Mutating a minibinder against a lasso peptide biosynthesis B2 protein

The target is the lasso peptide biosynthesis B2 protein from Sphingopyxis sp. Its site combines a helical surface, a largely hydrophobic stretch of strands and an adjoining loop.

Target sequence: MTRIGAWEVGRRRFEASLWLRFGGLSPTVERWRQLRARSVRRLGRGRLAASAGDVSDLARGYADARLYVPARRRCVPDSLAMIYSLWRRGHDAELYFGVRLEPFAAHCWVQSGDLLLSDPLDIVREFTPVFRL

Starting binder, 86 residues: NSEEDEEEMDAIAIQVIFEIGQKERLLKKLGPENDSPLARYLRRNRRQLKEILEIIREYPASDDPDEKREKMLEILEAWRDFRENN

Predicted starting complex, target first:
């Protein structure tokens, strides 16, 4: 399993930020769906079944590599960068958008099945999902 | 078709979340004691948007196709009414 390095994290984070700034959230979500579909076609569905341990190691690698990227942590672009890095490696992880109404907040995170990859449970449990990709 | 409906619901959810966030930021700058016509307008819009978001949160959890369709139509009508009156 190929590690996620700082160059890749920086690139994916920059691309996500650029799409969000100039395209907005809706076009960026549509683009990421296209990126997922392209990754599935390139890798084939039968090559996805990496173990839960492998995806956790990659997420930890992303977090470690992220320390070397000179950009503020933001849940949306960082989740987009992480999820694309996972899809490129054949993992069928999902990106969630959720909300908390009082006080109002929106949050974005990544998980694989029940395994939380980007955020701890005590944060995620505050939010109700409204869509995923 | 069903796929196009889900994409449309996602797009509406994104817009609603964005609109609430903008209203929250503007109201924070105005302060909680501000009772100007602008502040009252923003609070009313925020309330309407949060009502739409409540229905949106229920939409993906519905197991009944008829209930899901009914919620979708409710969301579309509420979103249209918000846009036309604001």
């Amino acid at each position: 399993m190929t590690r996620i390095g700082a160059w890749e994290v920086g690139r994916r984070r920059f691309e996500a930020s650029l799409w969000l700034r100039f395209g907005g959230l809706s076009p960026t979500v549509e683009r990421w769906r296209q990126l997922r579909a392209r990754s599935v076609r390139r890798l084939g569905r039968g090559r996805l079944a990496a173990s839960a341990g492998d995806v956790s190691d990659l997420a930890r690698g992303y977090a470690d590599a992220r320390l070397y990227v000179p950009a503020r942590r933001r849940c949306v672009p960082d989740s987009l960068a992480m999820i694309y890095s996972l899809w490129r490696r054949g993992h069928d992880a999902e990106l969630y958008f959720g909300v908390r109404l009082e006080p109002f907040a929106a949050h974005c995170w990544v998980q694989s099945g029940d395994l939380l990859l980007s955020d701890p449970l005590d944060i995620v449990r505050e939010f109700t999902p409204v869509f995923r990709l | 078709n069903s796929e196009e409906d889900e994409e449309e619901m996602d797009a509406i959810a994104i817009q609603v979340i964005f609109e609430i966030g903008q209203k929250e930021r503007l109201l924070k700058k105005l302060g909680p004691e501000n009772d100007s016509p602008l502040a009252r307008y923003l609070r009313r819009n925020r309330r309407q948007l949060k009502e739409i978001l409540e229905i949106i949160r229920e939409y993906p959890a519905s197991d009944d196709p008829d209930e899901k369709r009914e919620k979708m139509l409710e969301i579309l009508e509420a979103w249209r009414d918000f846009r036309e009156n604001n």

On the target, L25, S26, V29, E30 and R33 form the helical part, V99, A106 and T128 through F131 lie in strands, and L101, E102 and F104 sit in the loop. The binder meets them with its first two helices. All structures and binding effects here are computed predictions, not experimental measurements. Each variant is made from, and compared with, the best design so far, called the reference.

1. The first variant combines I to R at position 14 with E to R at position 54. On helix 1, I14 nestles against target L25, S26, V29 and F131, while E54 on helix 2 touches target L101. Per the model, the pair probably impairs recognition severely. No reliable pose emerges. A charge in the hydrophobic patch around position 14 is a plausible cause, though the two mutations are not separated.

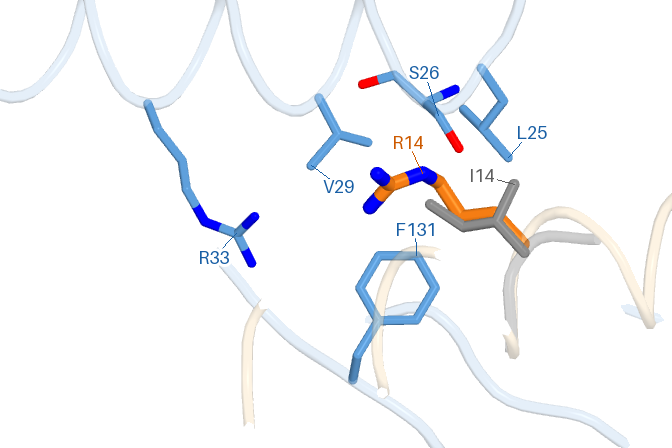
I to R at position 14, overlaid on the reference pose near target L25, V29 and F131, with the old side chain gray, the new one orange and target residues blue. Throughout, dashed lines are the polar contacts of just the one model drawn; a bond that most other predictions lack is treated as absent in the text.

2. E to D at position 54 shortens the side chain lying against target L101. With this mutation, the modelled complex seems about as tightly bound, and the reference stays. D54 still reaches L101, so the extra methylene of glutamate appears dispensable.

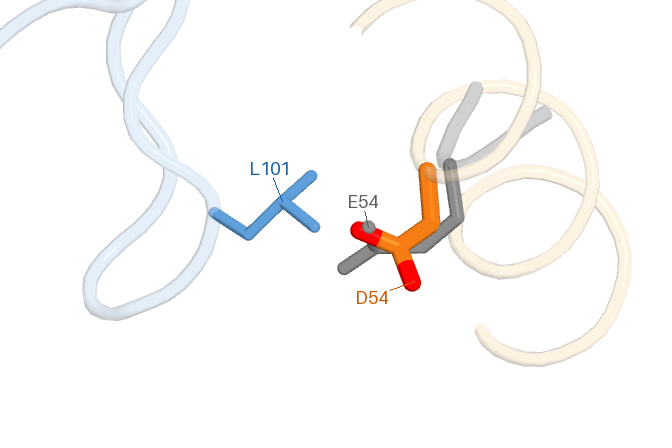
E to D at position 54, beside target L101.

3. E to Y at position 24 replaces a helix 1 glutamate that rests on target F104. After this mutation, the binder is predicted to show a large loss in affinity. The model cannot place it with confidence, so no contacts explain the loss. Pairing two aromatic rings sounds attractive, but there may be no room for a rigid tyrosine here.

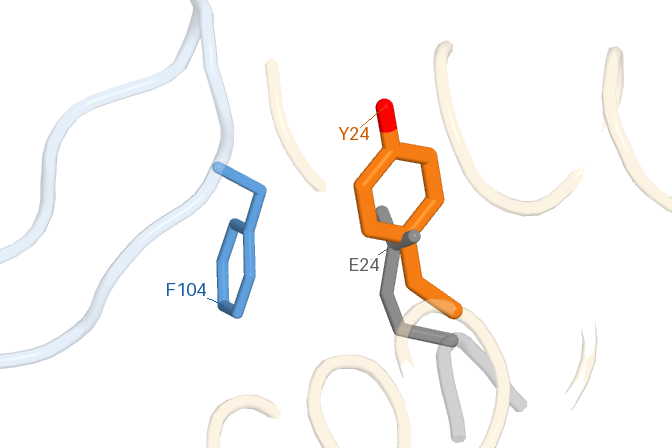
E to Y at position 24, beside target F104.

4. I to R at position 14 now comes with E to N at position 54, altering the contacts with the target's L25, S26, V29 and F131 patch and with its L101. In predicted binding, this set falls far below the reference. The pose is again uncertain. Two different partners at position 54 give the same result, which casts suspicion on the shared R14.

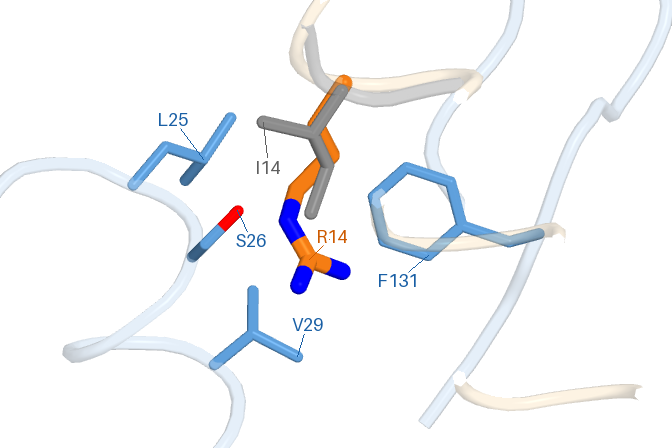
I to R at position 14, overlaid on the reference pose among target L25, S26, V29 and F131.

5. This variant has A to L at position 13 and I to L at position 14. A13 only grazes target F131, at the edge of the patch that I14 occupies. Upon these mutations, the complex is predicted to form less readily. Its geometry is unresolved. Both positions remain hydrophobic, so the trouble is probably steric, from added bulk at 13, altered branching at 14, or both.

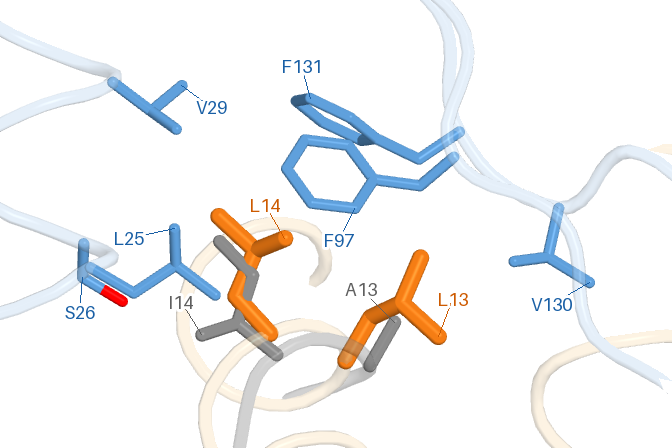
A to L at position 13 and I to L at position 14, near target L25, V29, V130 and F131.

6. I to P at position 14 changes only the residue facing target L25, S26, V29 and F131. This variant is expected to bind much worse. The model finds no convincing arrangement. Proline gives up the reach of isoleucine and lacks the amide hydrogen a helix uses, so it likely harms both the packing and helix 1 itself.

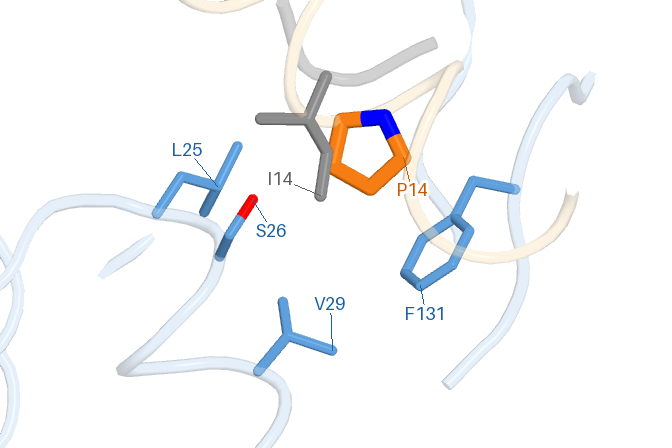
I to P at position 14, facing target L25, S26, V29 and F131.

7. D to S at position 10 replaces a helix 1 aspartate that forms a salt bridge with target R33 and touches target F131. Per the model, this probably enhances recognition, and the variant becomes the reference. S10 hydrogen bonds to R33 and keeps F131. Binder A13 and I17 gain packing on target F131 and F104, respectively, while binder I14, K50 and R57 lose theirs on target V29, F104 and L101. A neutral residue may be cheaper to bury beside an aromatic ring than a carboxylate, even at the price of a salt bridge.

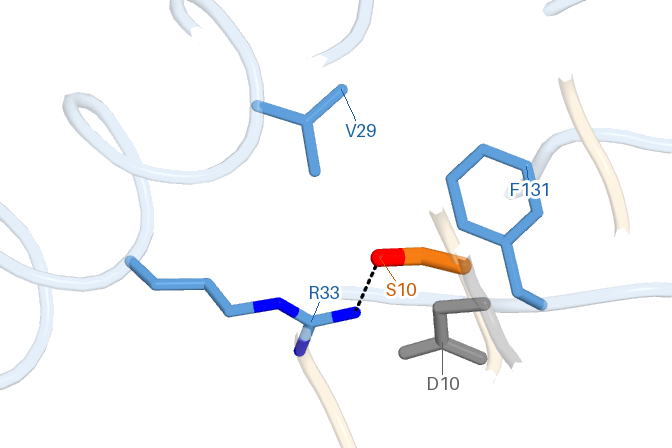
D to S at position 10, with target V29, R33 and F131.

8. E to R at position 6 is paired with I to V at position 14. On helix 1, E6 just brushes target R33, and I14 now contacts target L25, S26 and F131. With these mutations, the modelled complex seems far more loosely bound. There is no dependable pose to inspect. Valine may underfill the patch, and R6 may repel R33, but their shares cannot be told apart.

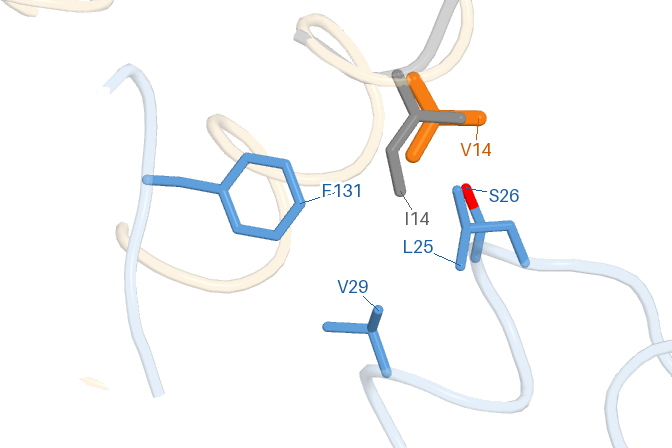
I to V at position 14, overlaid on the reference pose with target L25, S26, V29 and F131.

9. A to V at position 13 enlarges a side chain whose methyl group sits on target F131. After this mutation, the binder is predicted to lose affinity relative to the reference. V13 touches both V130 and F131 of the target, while binder R57 loses its packing on V130. The branched side chain may crowd a close approach, and valine also suits a helix less well than alanine.

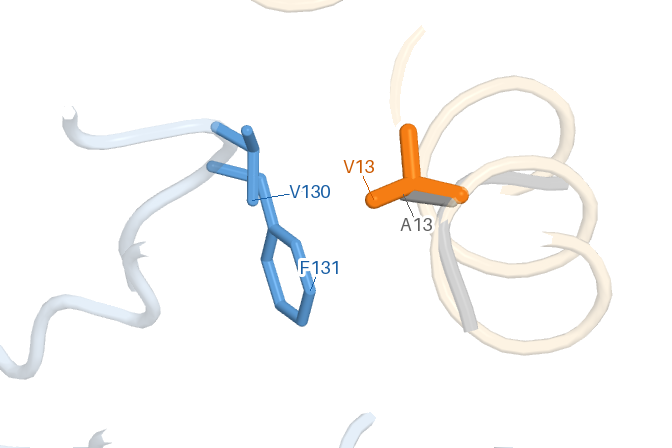
A to V at position 13, against target V130 and F131.

10. I to N at position 20 changes a helix 1 residue that leans on target F104. The variant greatly underperforms the reference in computed binding. Its position on the target is left undefined. Asparagine is of broadly similar size, so the likely cost is putting a polar amide where the ring had a hydrocarbon partner.

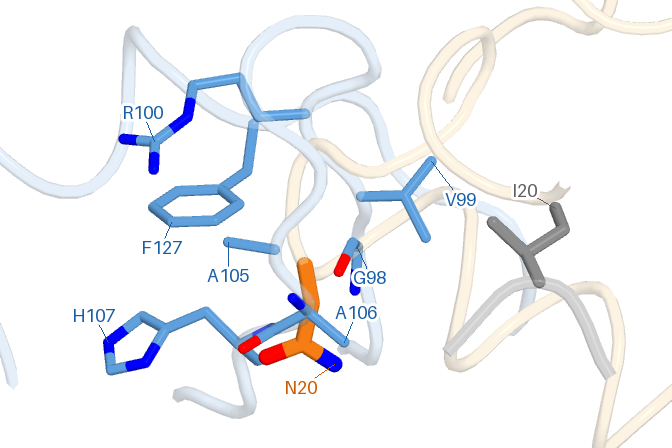
I to N at position 20, overlaid on the reference pose, with target V99, A105, A106 and H107 among the residues drawn.

11. F to Q at position 18 replaces a helix 1 aromatic that has no consistent contact with the target. Upon this mutation, the complex is predicted to form more readily, and Q18 is carried forward. The glutamine only skims target L25, but binder I14 regains target V29. The benefit may be indirect, with helix 1 seating better once the ring is gone.

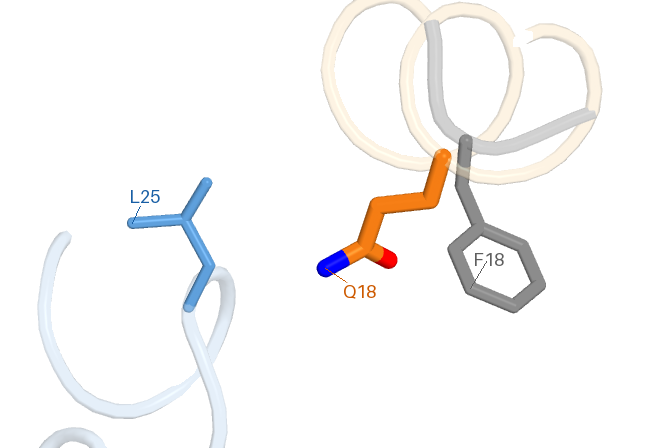
F to Q at position 18, near target L25.

12. R to G at position 57 removes a helix 2 side chain that spans target V99, L101, T128 and V130 and hydrogen bonds to T128. This variant is expected to bind better, and it becomes the reference. G57 makes only glancing contact with target T128, P129 and V130, so the contacts do not explain the gain. Perhaps confining a long, charged side chain on this largely nonpolar surface costs more than its interactions repay.

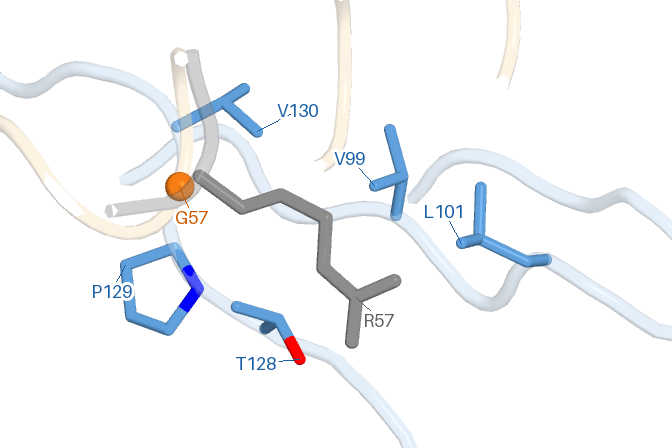
R to G at position 57, with target V99, L101, T128, P129 and V130.

13. E to R at position 7 comes with P to V at position 60. On helix 1, E7 lies near the like charge of target E30, and on helix 2, P60 touches target V130. Per the model, the pair probably enhances recognition, and both mutations are kept. R7 forms a salt bridge with E30, although it also lies against the positive target R33. V60 covers target P129 and V130, while binder A13 picks up V130 and binder L53 picks up target L101. Either charge complementarity or relief from a helical proline could account for the gain.

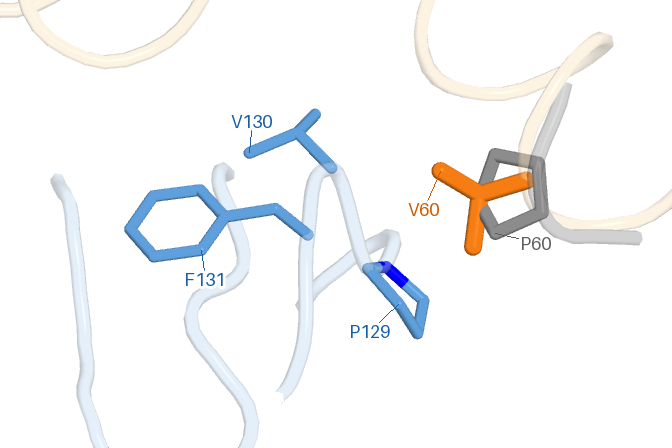
P to V at position 60, beside target P129, V130 and F131.

14. A to L at position 13 is combined with I to L at position 17. A13 lies against target V130 and F131, and I17, a helical turn along, against target V99. With these mutations, the modelled complex seems much more loosely bound. The model settles on no clear binding mode. Crowding at 13 would agree with variants 5 and 9, though the new shape at 17 may contribute.

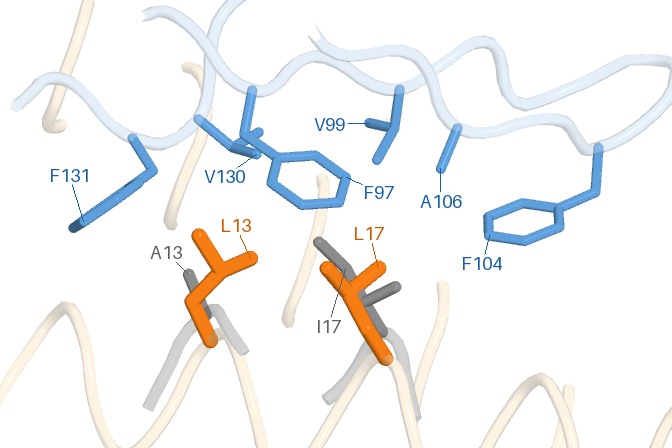
A to L at position 13 and I to L at position 17, near target V99, F104, V130 and F131.

15. This variant has I to F at position 17 and G to R at position 57. I17 contacts target V99, and G57 scarcely meets target T128 through V130. After these mutations, the binder is predicted to show a loss in affinity. F17 reaches target F97, V99, F104 and A106, and R57 touches target L101 and T128 and hydrogen bonds to the V99 backbone. Binder E24 gains F104, but binder K50 and L53 lose it, and L53 also loses L101. The added bulk may displace helix 2 from the loop. Since restoring R57 undoes an earlier gain, F17 need not be at fault.

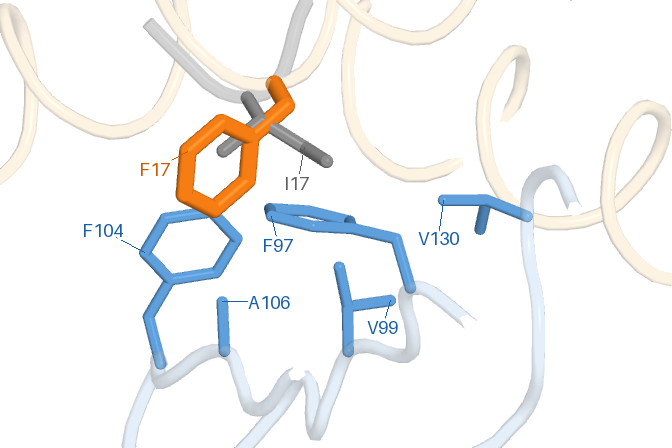
I to F at position 17, among target F97, V99, F104, A106 and V130.

16. R to K at position 7 exchanges the arginine that pairs with target E30 and lies against target R33. In predicted binding, the variant roughly matches the reference, which keeps R7. K7 preserves the salt bridge and touches both residues, suggesting that either positive side chain serves.

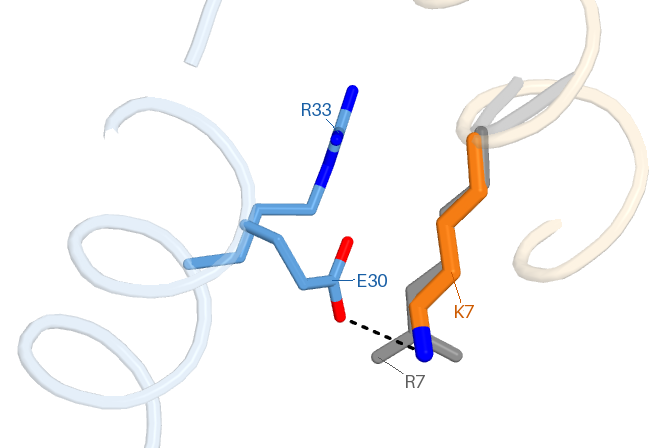
R to K at position 7, with target E30 and R33.

17. V to E at position 60 puts an acid where valine meets target P129 and V130. Upon this mutation, the complex is predicted to form about as readily, and V60 stays. E60 keeps both contacts, adds target F131 and forms a salt bridge with target R132. Binder A13 loses target V130 and binder L53 loses target L101, so the gains and losses may cancel.

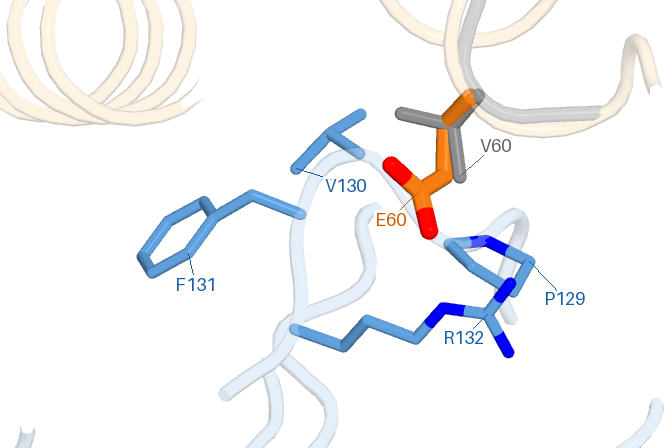
V to E at position 60, alongside target P129, V130, F131 and R132.

18. S to M at position 10 replaces the serine that hydrogen bonds to target R33 and touches target F131. This variant is expected to bind about the same, and S10 is retained. M10 spreads over target V29, R33, F131 and L133, and binder E3 gains a salt bridge with R33. These additions may merely offset the lost hydrogen bond. Serine and methionine are both uncharged, which may matter more here than size.

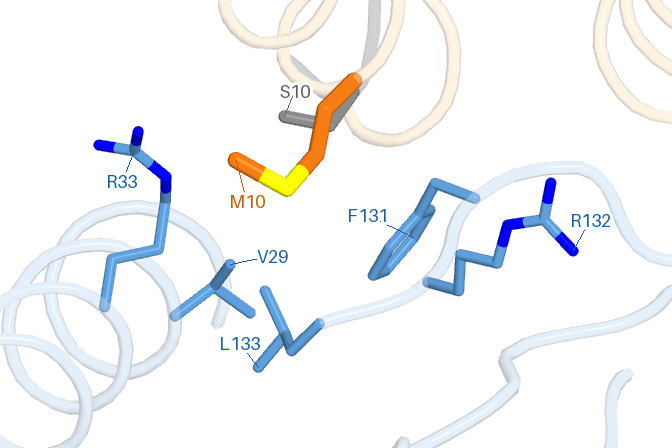
S to M at position 10, near target V29, R33, F131 and L133.

19. L to D at position 53 changes the helix 2 residue seated among target V99, L101 and F104. Per the model, this probably impairs recognition greatly. No trustworthy complex results. A short carboxylate would presumably leave this hydrophobic cluster unfilled and have to shed water with no charged partner in return.

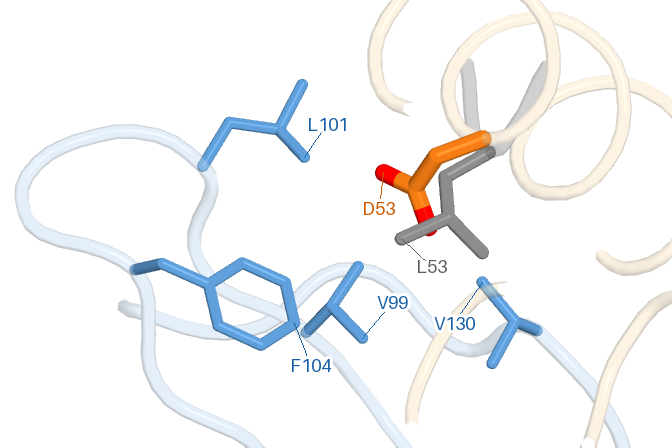
L to D at position 53, overlaid on the reference pose with target V99, L101, F104 and V130.

The best design overall is variant 13, which is predicted to bind far better than the start and has a confidently modelled interface. It carries E to R at position 7, D to S at position 10, F to Q at position 18, R to G at position 57 and P to V at position 60.

Final binder: NSEEDEREMSAIAIQVIQEIGQKERLLKKLGPENDSPLARYLRRNRRQLKEILEIIGEYVASDDPDEKREKMLEILEAWRDFRENN

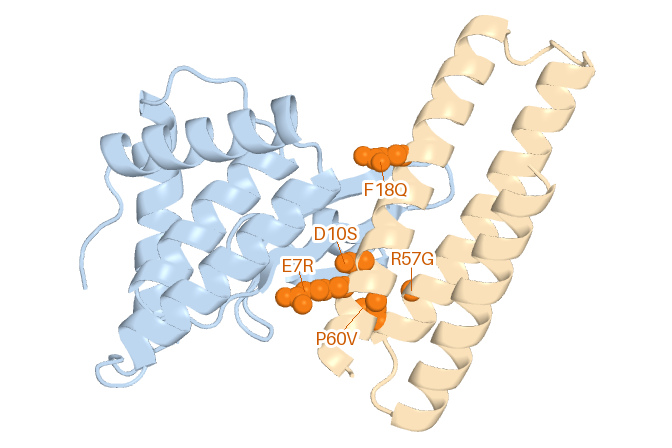
The final complex, with the target pale blue, the binder pale orange and the side chains that differ from the start as orange spheres.

For this target, the predictions favor a closely fitted aliphatic core on the binder: I14 against target L25, V29 and F131, I17 on target V99, I20 on target F104, and L53 among target V99, L101 and F104. A small alanine at position 13 suits the approach to target V130 and F131.

Around that core, they favor arginine or lysine at binder position 7 opposite target E30, an uncharged serine or methionine at 10, glutamine over phenylalanine at 18 and glycine over arginine at 57. Position 54 accepts either acid, and position 60 takes valine or glutamate. Binder K50, which pairs with target E102 and hydrogen bonds to the target L101 backbone, and binder I56, on target V130, complete the interface, though neither is varied.

The predictions disfavor charged or polar residues in the core, proline at 14, extra bulk at 13 and tyrosine at 24. Even conservative swaps of I14 or I17 deserve caution, although they appear only alongside other mutations. On this surface, additional contacts alone are a poor guide to predicted affinity.